Side-chain swaps in a minibinder against a DUF559 domain-containing protein

The target was a DUF559 domain-containing protein from unclassified Elusimicrobiota, or possibly one domain of it.

Target sequence: MKEQEIQTYLDKRLKETAEWINNAVRSRFLALSQACDQSSPVERILLAEMLIGLPEEVAIIPQKDITGMGFPCIVDFLLVLPHTKKSVIVECDGERHQKDPRTIKDDKKRDRRLLLSGIPVLRFTTDEILYHAADVIHELRKARDLFDR

Starting binder sequence: MDKNVIQAILTKPGANGLLRMAQHLKNKDKFFKLIQKVIIIALKDDFEKALELMKEVHDKASAEMDPDNEEAQEGKEKAEEAIKEVEKLLKQ

The predicted pose of the binder on its target:
């Protein structure tokens, strides 16, 4: 195979791989973003970053009612890990964090109970999501590595 | 009991398998919209309806895809595995 033919093959494969990944992310984002809190642009931004930055095998379920798991609340995102099928909760802590100290206290208690049930909760601020998305995704990958064993 | 797992399978490996099958089709945008509908129905916890649509999309995409396309064949296998796993879980 000539060098030019090898380079043409690689260029085609890279474009197909990138195009397939982009199409998959776009299609999933269009569907999943409809389930996000429409009053929260930060949730949709986090959804997009997770779809881009987490392995495709990690399921991302927006606005999940977890009453069936023993906790009567709706979480911003439930992640389902591919090997263990365990759950990780991801929350966008925006204006709620700043408005009500009782909400912060109740969240801490609920997070501890969830963790003791095997369900970690990771909370990220609006500023972290908007300006430090790479760090957010890095921490989510660490959580996946820890809990998908 | 396994609602979160069923929902995860329908919205992740099932949908991605179908997207892989459809990505090279002439009418791929039509399939992409149907796959988005599978995800939306699954998010509403209507797992039997989502599974029924997933099977329909799988059959139609399988009939239209190039059988020698390796990515499409991988997608077909992943979607079949997802369908079987959801069927098993729905039987409880």
């Amino acid at each position: 195979m000539k060098e030019q033919e090898i380079q043409t093959y690689l260029d085609k494969r890279l474009k197909e791989t990138a195009e397939w990944i982009n199409n998959a992310v776009r299609s999933r984002f269009l569907a999943l973003s409809q389930a996000c809190d429409q009053s929260s642009p930060v949730e949709r931004i986090l959804l997009a970053e997770m779809l881009i930055g987490l392995p495709e095998e990690v399921a991302i379920i927006p606005q999940k009612d977890i009453t069936g798991m023993g906790f009567p609340c709706i979480v911003d995102f439930l992640l389902v890990l591919p090997h263990t099928k365990k759950s990780v909760i991801v929350e966008c802590d925006g204006e709620r964090h700043q408005k009500d100290p009782r909400t912060i206290k109740d969240d801490k208690k609920r997070d501890r109970r969830l963790l003791l049930s095997g369900i970690p909760v990771l909370r990220f601020t609006t500023d972290e999501i908007l300006y430090h998305a790479a760090d957010v995704i890095h921490e989510l990958r660490k959580a996946r590595d820890l809990f998908d064993r | 009991m396994d609602k979160n797992v069923i929902q995860a399978i329908l919205t992740k490996p099932g949908a991605n398998g179908l997207l892989r099958m459809a990505q090279h089709l002439k009418n791929k945008d039509k399939f992409f919209k149907l796959i988005q509908k599978v995800i939306i129905i699954a998010l509403k916890d209507d797992f039997e309806k989502a599974l029924e649509l997933m099977k329909e999309v799988h059959d139609k995409a399988s009939a239209e895809m190039d059988p020698d396309n390796e990515e499409a064949q991988e997608g077909k296998e992943k979607a079949e595995e997802a369908i079987k796993e959801v069927e098993k879980l729905l039987k409880q």

All structures, and whether each swap strengthened, weakened or preserved binding, were computed rather than measured.

Swapping binder Gln23 to Asn, in helix 1, raised predicted binding strength above that of the starting design. Glutamine had rested against target Trp20, whereas the shorter asparagine hydrogen-bonded to target Asn23. Binder Leu19 now met target Trp20, and binder Asn16 gained a hydrogen bond to target Glu56, so the benefit may have come partly from these neighbours. This variant became the baseline.

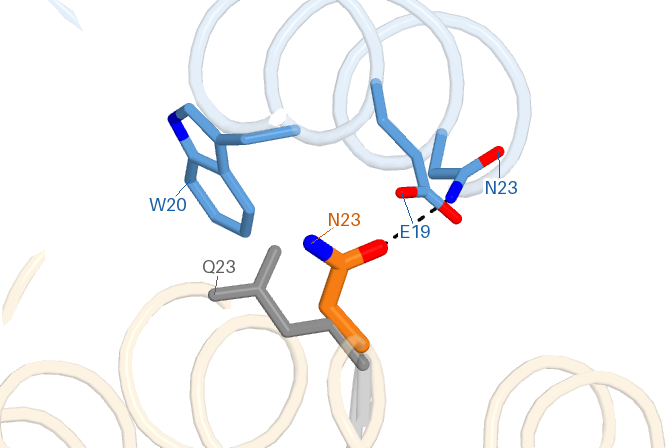
Binder Gln23 to Asn, with the old side chain in gray, the new one in orange, and target Glu19, Trp20 and Asn23 in blue. Only one of the repeated predictions is pictured each time, with dashes for its possible hydrogen bonds; a bond that most other predictions lack is treated as absent in the text.

A variant combining Val5 to Leu and Pro13 to Ser, both in helix 1, was set against the baseline, and its computed binding was superior. Val5 had no lasting contact in the baseline, while the longer leucine reached target Lys85. Neither residue at position 13 held a contact, although removing proline may have eased the helix. The pose shifted: binder Asn4 engaged target Lys64 and Leu78, binder Gln7 replaced binder Ile6 against target Ile61, and binder Lys3 lost its hydrogen bonds to the target. Neither swap could be credited alone, and both were carried forward.

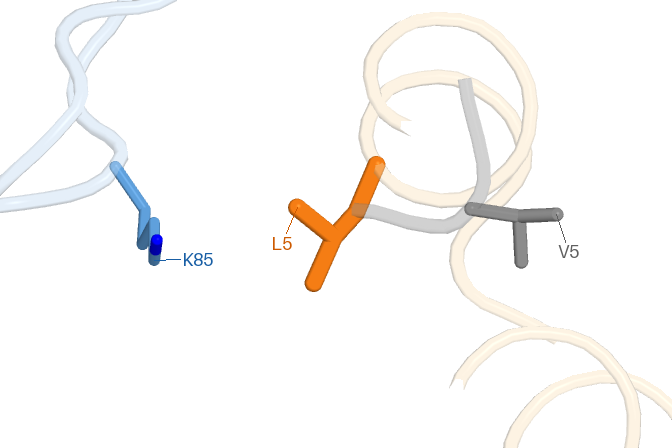
Binder Val5 to Leu, beside target Lys85.

Ala8 to Ser in helix 1, together with Phe32 to Met in helix 2, brought a large predicted loss in complex formation. Serine still lay against target Val80, but methionine only grazed target Asn23 and Ser27, where phenylalanine had packed against that asparagine. A hydroxyl in a nonpolar spot, the loss of the aromatic ring, or both could have been responsible. The baseline was retained.

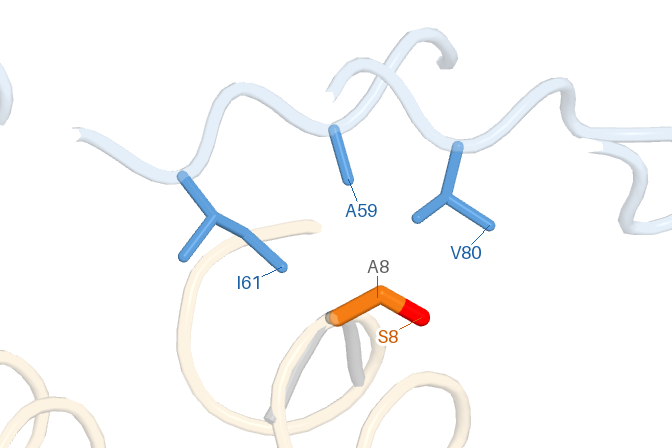
Binder Ala8 to Ser, with target Ala59, Ile61 and Val80.

In the Lys12 to Ser variant, the binder's modelled hold on the target was much stronger. This helix 1 lysine had stretched along target residues Glu56 to Ala59 and bonded to the Glu56 backbone, but its positive charge sat close to target Arg28. Serine touched only target Ala59. Binder Asn16 settled against target Glu56 and binder Leu19 against target Arg28, while binder Lys78 gained a salt bridge to target Glu57. Relief of repulsion or crowding probably outweighed the lost contacts, and the swap joined the baseline.

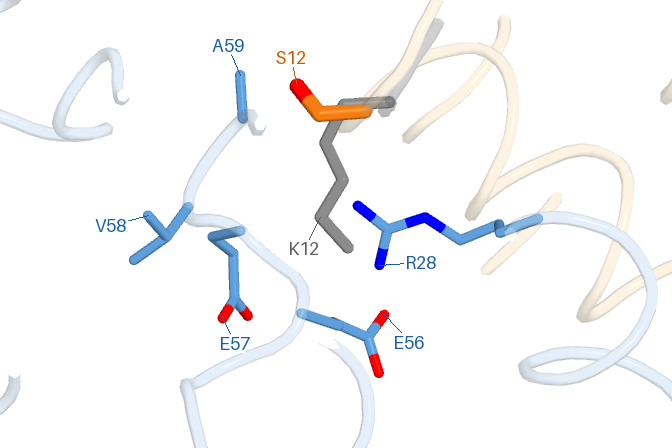
Binder Lys12 to Ser, with target Arg28, Glu56, Glu57, Val58 and Ala59.

Versus this baseline, the Ser12 to Asn variant was predicted to bind about equally well. Asparagine kept the contact with target Ala59 and added hydrogen bonds to target Arg28 and the backbone of Glu56 and Glu57. Those additions may have been offset as binder Asn16 and Ile39 lost packing against target Arg28, and Asn16 against target Glu56. Serine was kept.

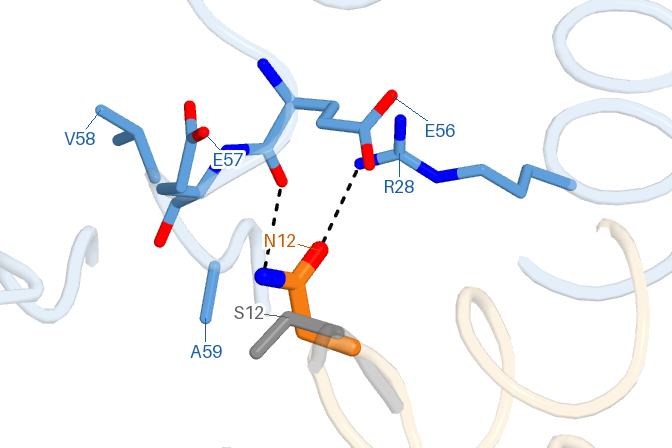
Binder Ser12 to Asn, with target Arg28, Glu56, Glu57 and Ala59.

Predicted binding strength for the Ala8 to Arg variant fell far below the baseline. Arginine still met target Val80 and also reached Ala59, but it brought a like charge near target Lys85, and binder Asn4 lost touch with target Leu78. This largely nonpolar patch of the target's strands appeared ill suited to a long cationic side chain. Alanine stayed.

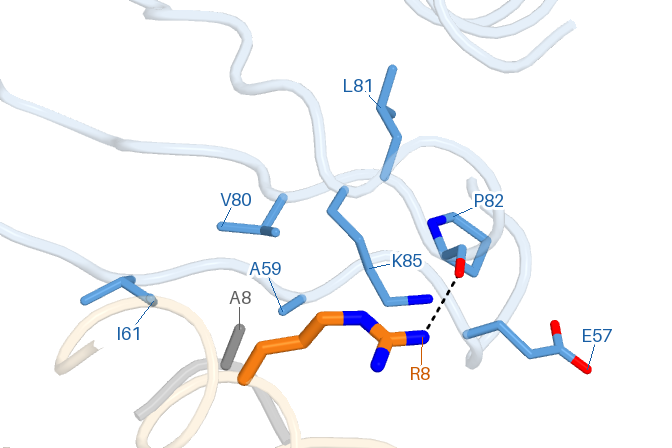
Binder Ala8 to Arg, with target Ala59, Ile61, Val80 and Lys85.

When Gln7 to Tyr in helix 1 and Ile39 to Tyr in helix 2 were tested together, computed binding was far inferior to the baseline. Tyr7 stayed on target Ile61 but traded glutamine's hydrogen bond with target Lys64 for packing and a backbone hydrogen bond at target Ile60. Tyr39 kept target Arg28 and Ala31 but lost Leu32, and binder Asn16 and Leu19 also came away from target Arg28. Either bulky ring may have disturbed the fit, and neither was adopted.

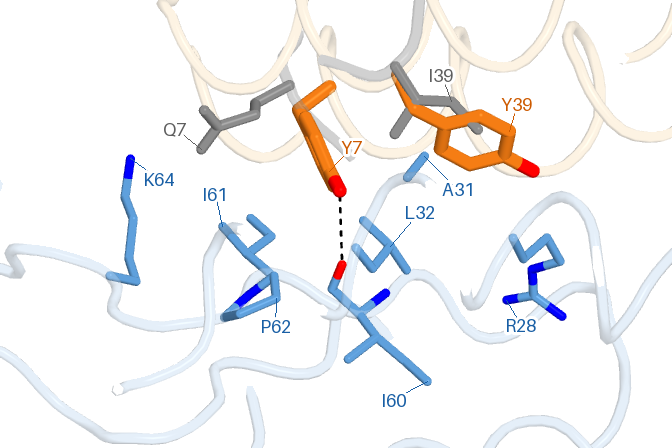
Binder Gln7 to Tyr and Ile39 to Tyr, with target Arg28, Ala31, Leu32, Ile60, Ile61 and Lys64.

The helix 1 swaps Arg20 to Trp and Asn23 to Glu made little difference to predicted complex formation. Arginine had touched target Trp20 and formed a salt bridge with target Glu56; the new tryptophan instead hydrogen-bonded to that glutamate and lay against it. Binder Glu23 preserved the hydrogen bond to target Asn23. The new contacts may have balanced losses at binder Asn16, Leu19 and Lys78, and the baseline stood.

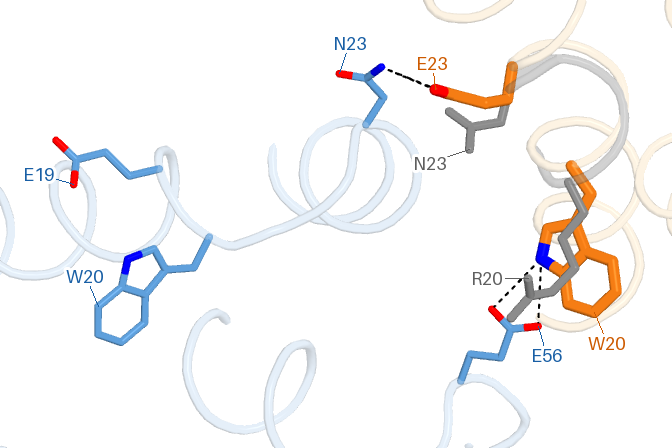
Binder Arg20 to Trp and Asn23 to Glu, with target Glu19, Trp20, Asn23 and Glu56.

With Asn23 to Gln, which restored the starting residue, the binder's computed hold was essentially unchanged. Glutamine gave up the hydrogen bond to target Asn23 and returned to target Trp20, while binder Lys78 lost its bridge to target Glu57. Asparagine's earlier advantage thus seemed to depend on the surrounding sequence, in a way the contacts did not explain. Asparagine remained in the baseline.

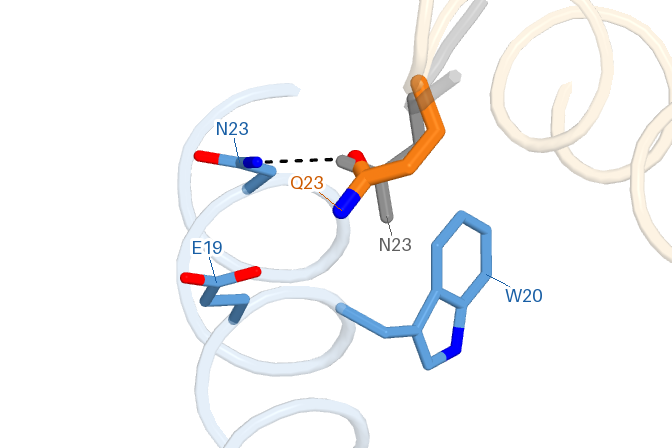
Binder Asn23 to Gln, with target Glu19, Trp20 and Asn23.

The Gln36 to Glu variant was expected to be about as good a binder as the baseline. Both side chains reached from helix 2 across target Ser27, Leu30 and Ala31. Glutamate added a hydrogen bond to that serine, but binder Ile39 lost contact with target Arg28. That loss, or the cost of partly burying a charge, may have cancelled the new bond. The swap was set aside.

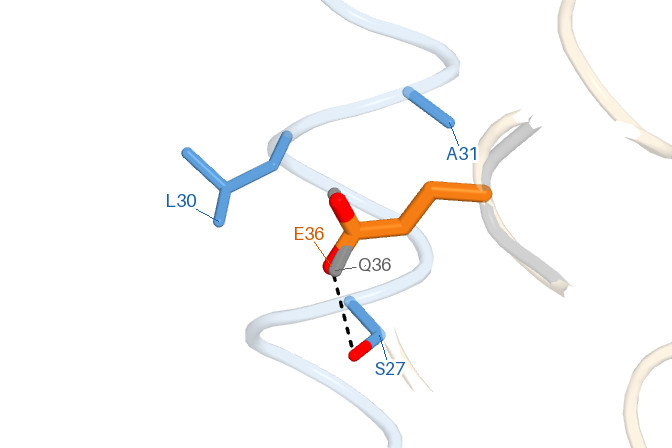
Binder Gln36 to Glu, with target Ser27, Leu30 and Ala31.

Modelled binding strength for Lys78 to Leu, in helix 4, seemed level with the baseline. Lysine had formed salt bridges with target Glu56 and Glu57, whereas leucine found no lasting partner. The bridges apparently contributed little net benefit, as is common when water competes for charged groups. Lysine was retained.

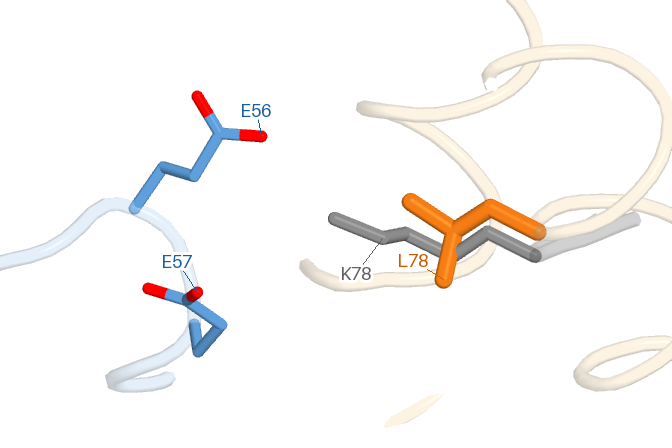
Binder Lys78 to Leu, with target Glu56 and Glu57.

The Leu19 to Met variant was compared with the baseline, and its predicted binding was practically indistinguishable. From helix 1, methionine covered target Trp20, Ala24 and Arg28 as leucine had, although binder Asn16 slipped off the arginine. A similarly sized hydrophobic side chain appeared sufficient, and leucine stayed.

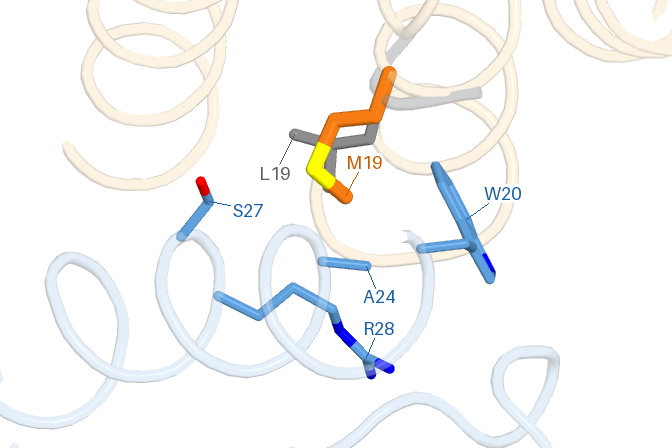
Binder Leu19 to Met, with target Trp20, Ala24, Ser27 and Arg28.

Pairing Leu19 to Ala with Ile39 to Leu led to a computed loss in complex formation. Alanine merely brushed target Trp20 and no longer reached Ala24 or Arg28, while binder Leu39 missed target Leu32. Binder Asn16 and Ile40 also lost contact with target Arg28 and Gln34, respectively. Thinner packing on the target's helical surface was a plausible cause, though the swaps were not separated. Both were dropped.

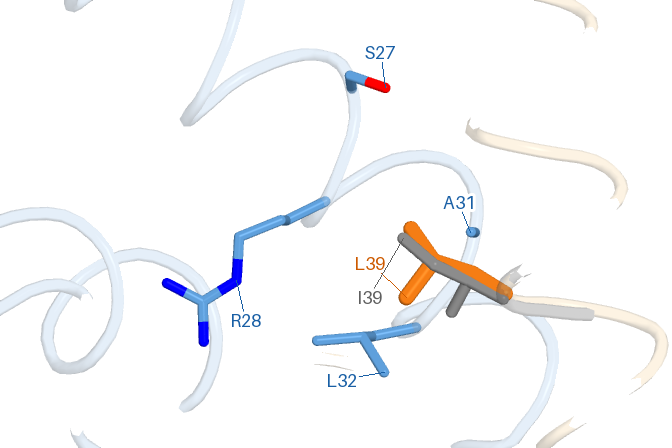
Binder Ile39 to Leu, with target Ser27, Arg28, Ala31 and Leu32.

In the variant carrying Leu43 to Phe and Lys78 to Tyr, the binder's predicted hold was far weaker. Phenylalanine, in helix 2, kept leucine's contact with target Leu32 and extended to target Ile61 and Pro62. Tyrosine replaced the salt bridges with no stable contact, and binder Leu19 lost target Trp20. Because leucine had been tolerated at position 78, crowding by Phe43 was the likelier explanation, but an effect of tyrosine could not be excluded. Neither swap was kept.

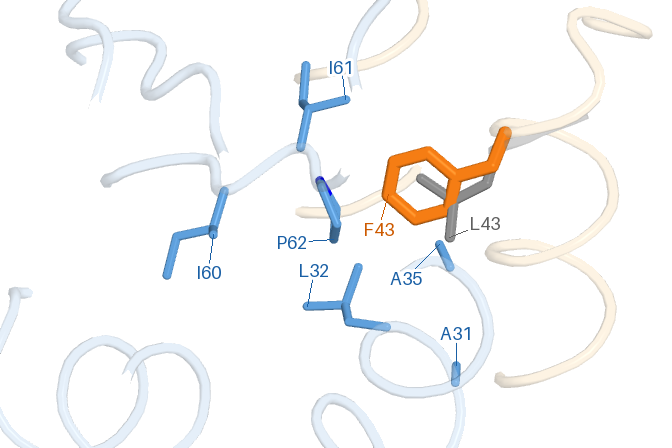
Binder Leu43 to Phe, with target Leu32, Ala35, Ile61 and Pro62.

Versus the baseline, the Ser12 to Thr variant was modelled as a roughly equal binder. Threonine touched target Glu57 as well as Ala59, but binder Asn16 and Ile39 lost the same packing as with asparagine at position 12. The site again appeared tolerant of a small neutral residue, and serine was retained.

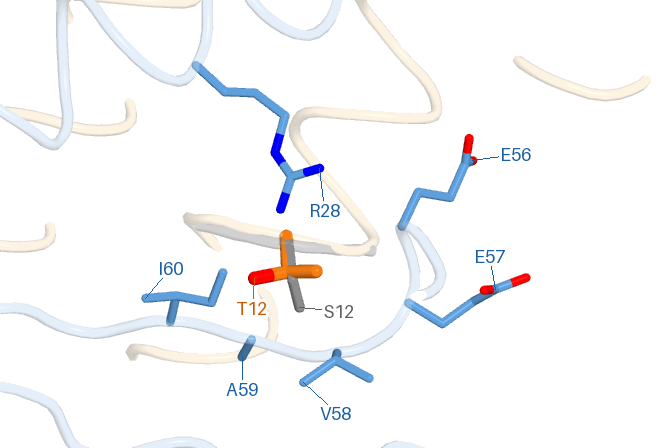
Binder Ser12 to Thr, with target Arg28, Glu56, Glu57 and Ala59.

The best design overall carried Val5 to Leu, Lys12 to Ser, Pro13 to Ser and Gln23 to Asn. It was predicted to bind far better than the starting design, and its interface was modelled with confidence.

Final binder sequence: MDKNLIQAILTSSGANGLLRMANHLKNKDKFFKLIQKVIIIALKDDFEKALELMKEVHDKASAEMDPDNEEAQEGKEKAEEAIKEVEKLLKQ

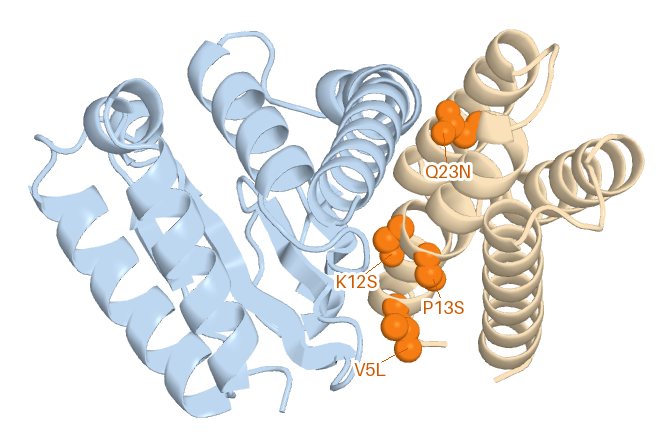
The final complex, with the target in pale blue, the binder in pale orange and side chains that differ from the start as orange spheres.

Against the target's strands and loops, the predictions favored a small neutral residue at binder position 12, where serine, threonine and asparagine served alike, and alanine at position 8, facing target Val80. Binder Asn4 and Gln7 supplied hydrogen bonds to target Lys64, and binder Leu5 and Ser13 were favored as a pair. Against the target's helical surface, the predictions favored leucine or methionine at binder position 19 and retention of Phe32, Ile39 and Leu43, although those three were changed only in double swaps. Binder positions 23 and 36 accepted an amide or glutamate, and the salt bridges of binder Lys78 appeared dispensable. The predictions argued against long positive side chains at binder positions 8 and 12, near target Lys85 and Arg28, and, less certainly, against serine at 8, alanine at 19 and aromatic rings at 7, 39 and 43.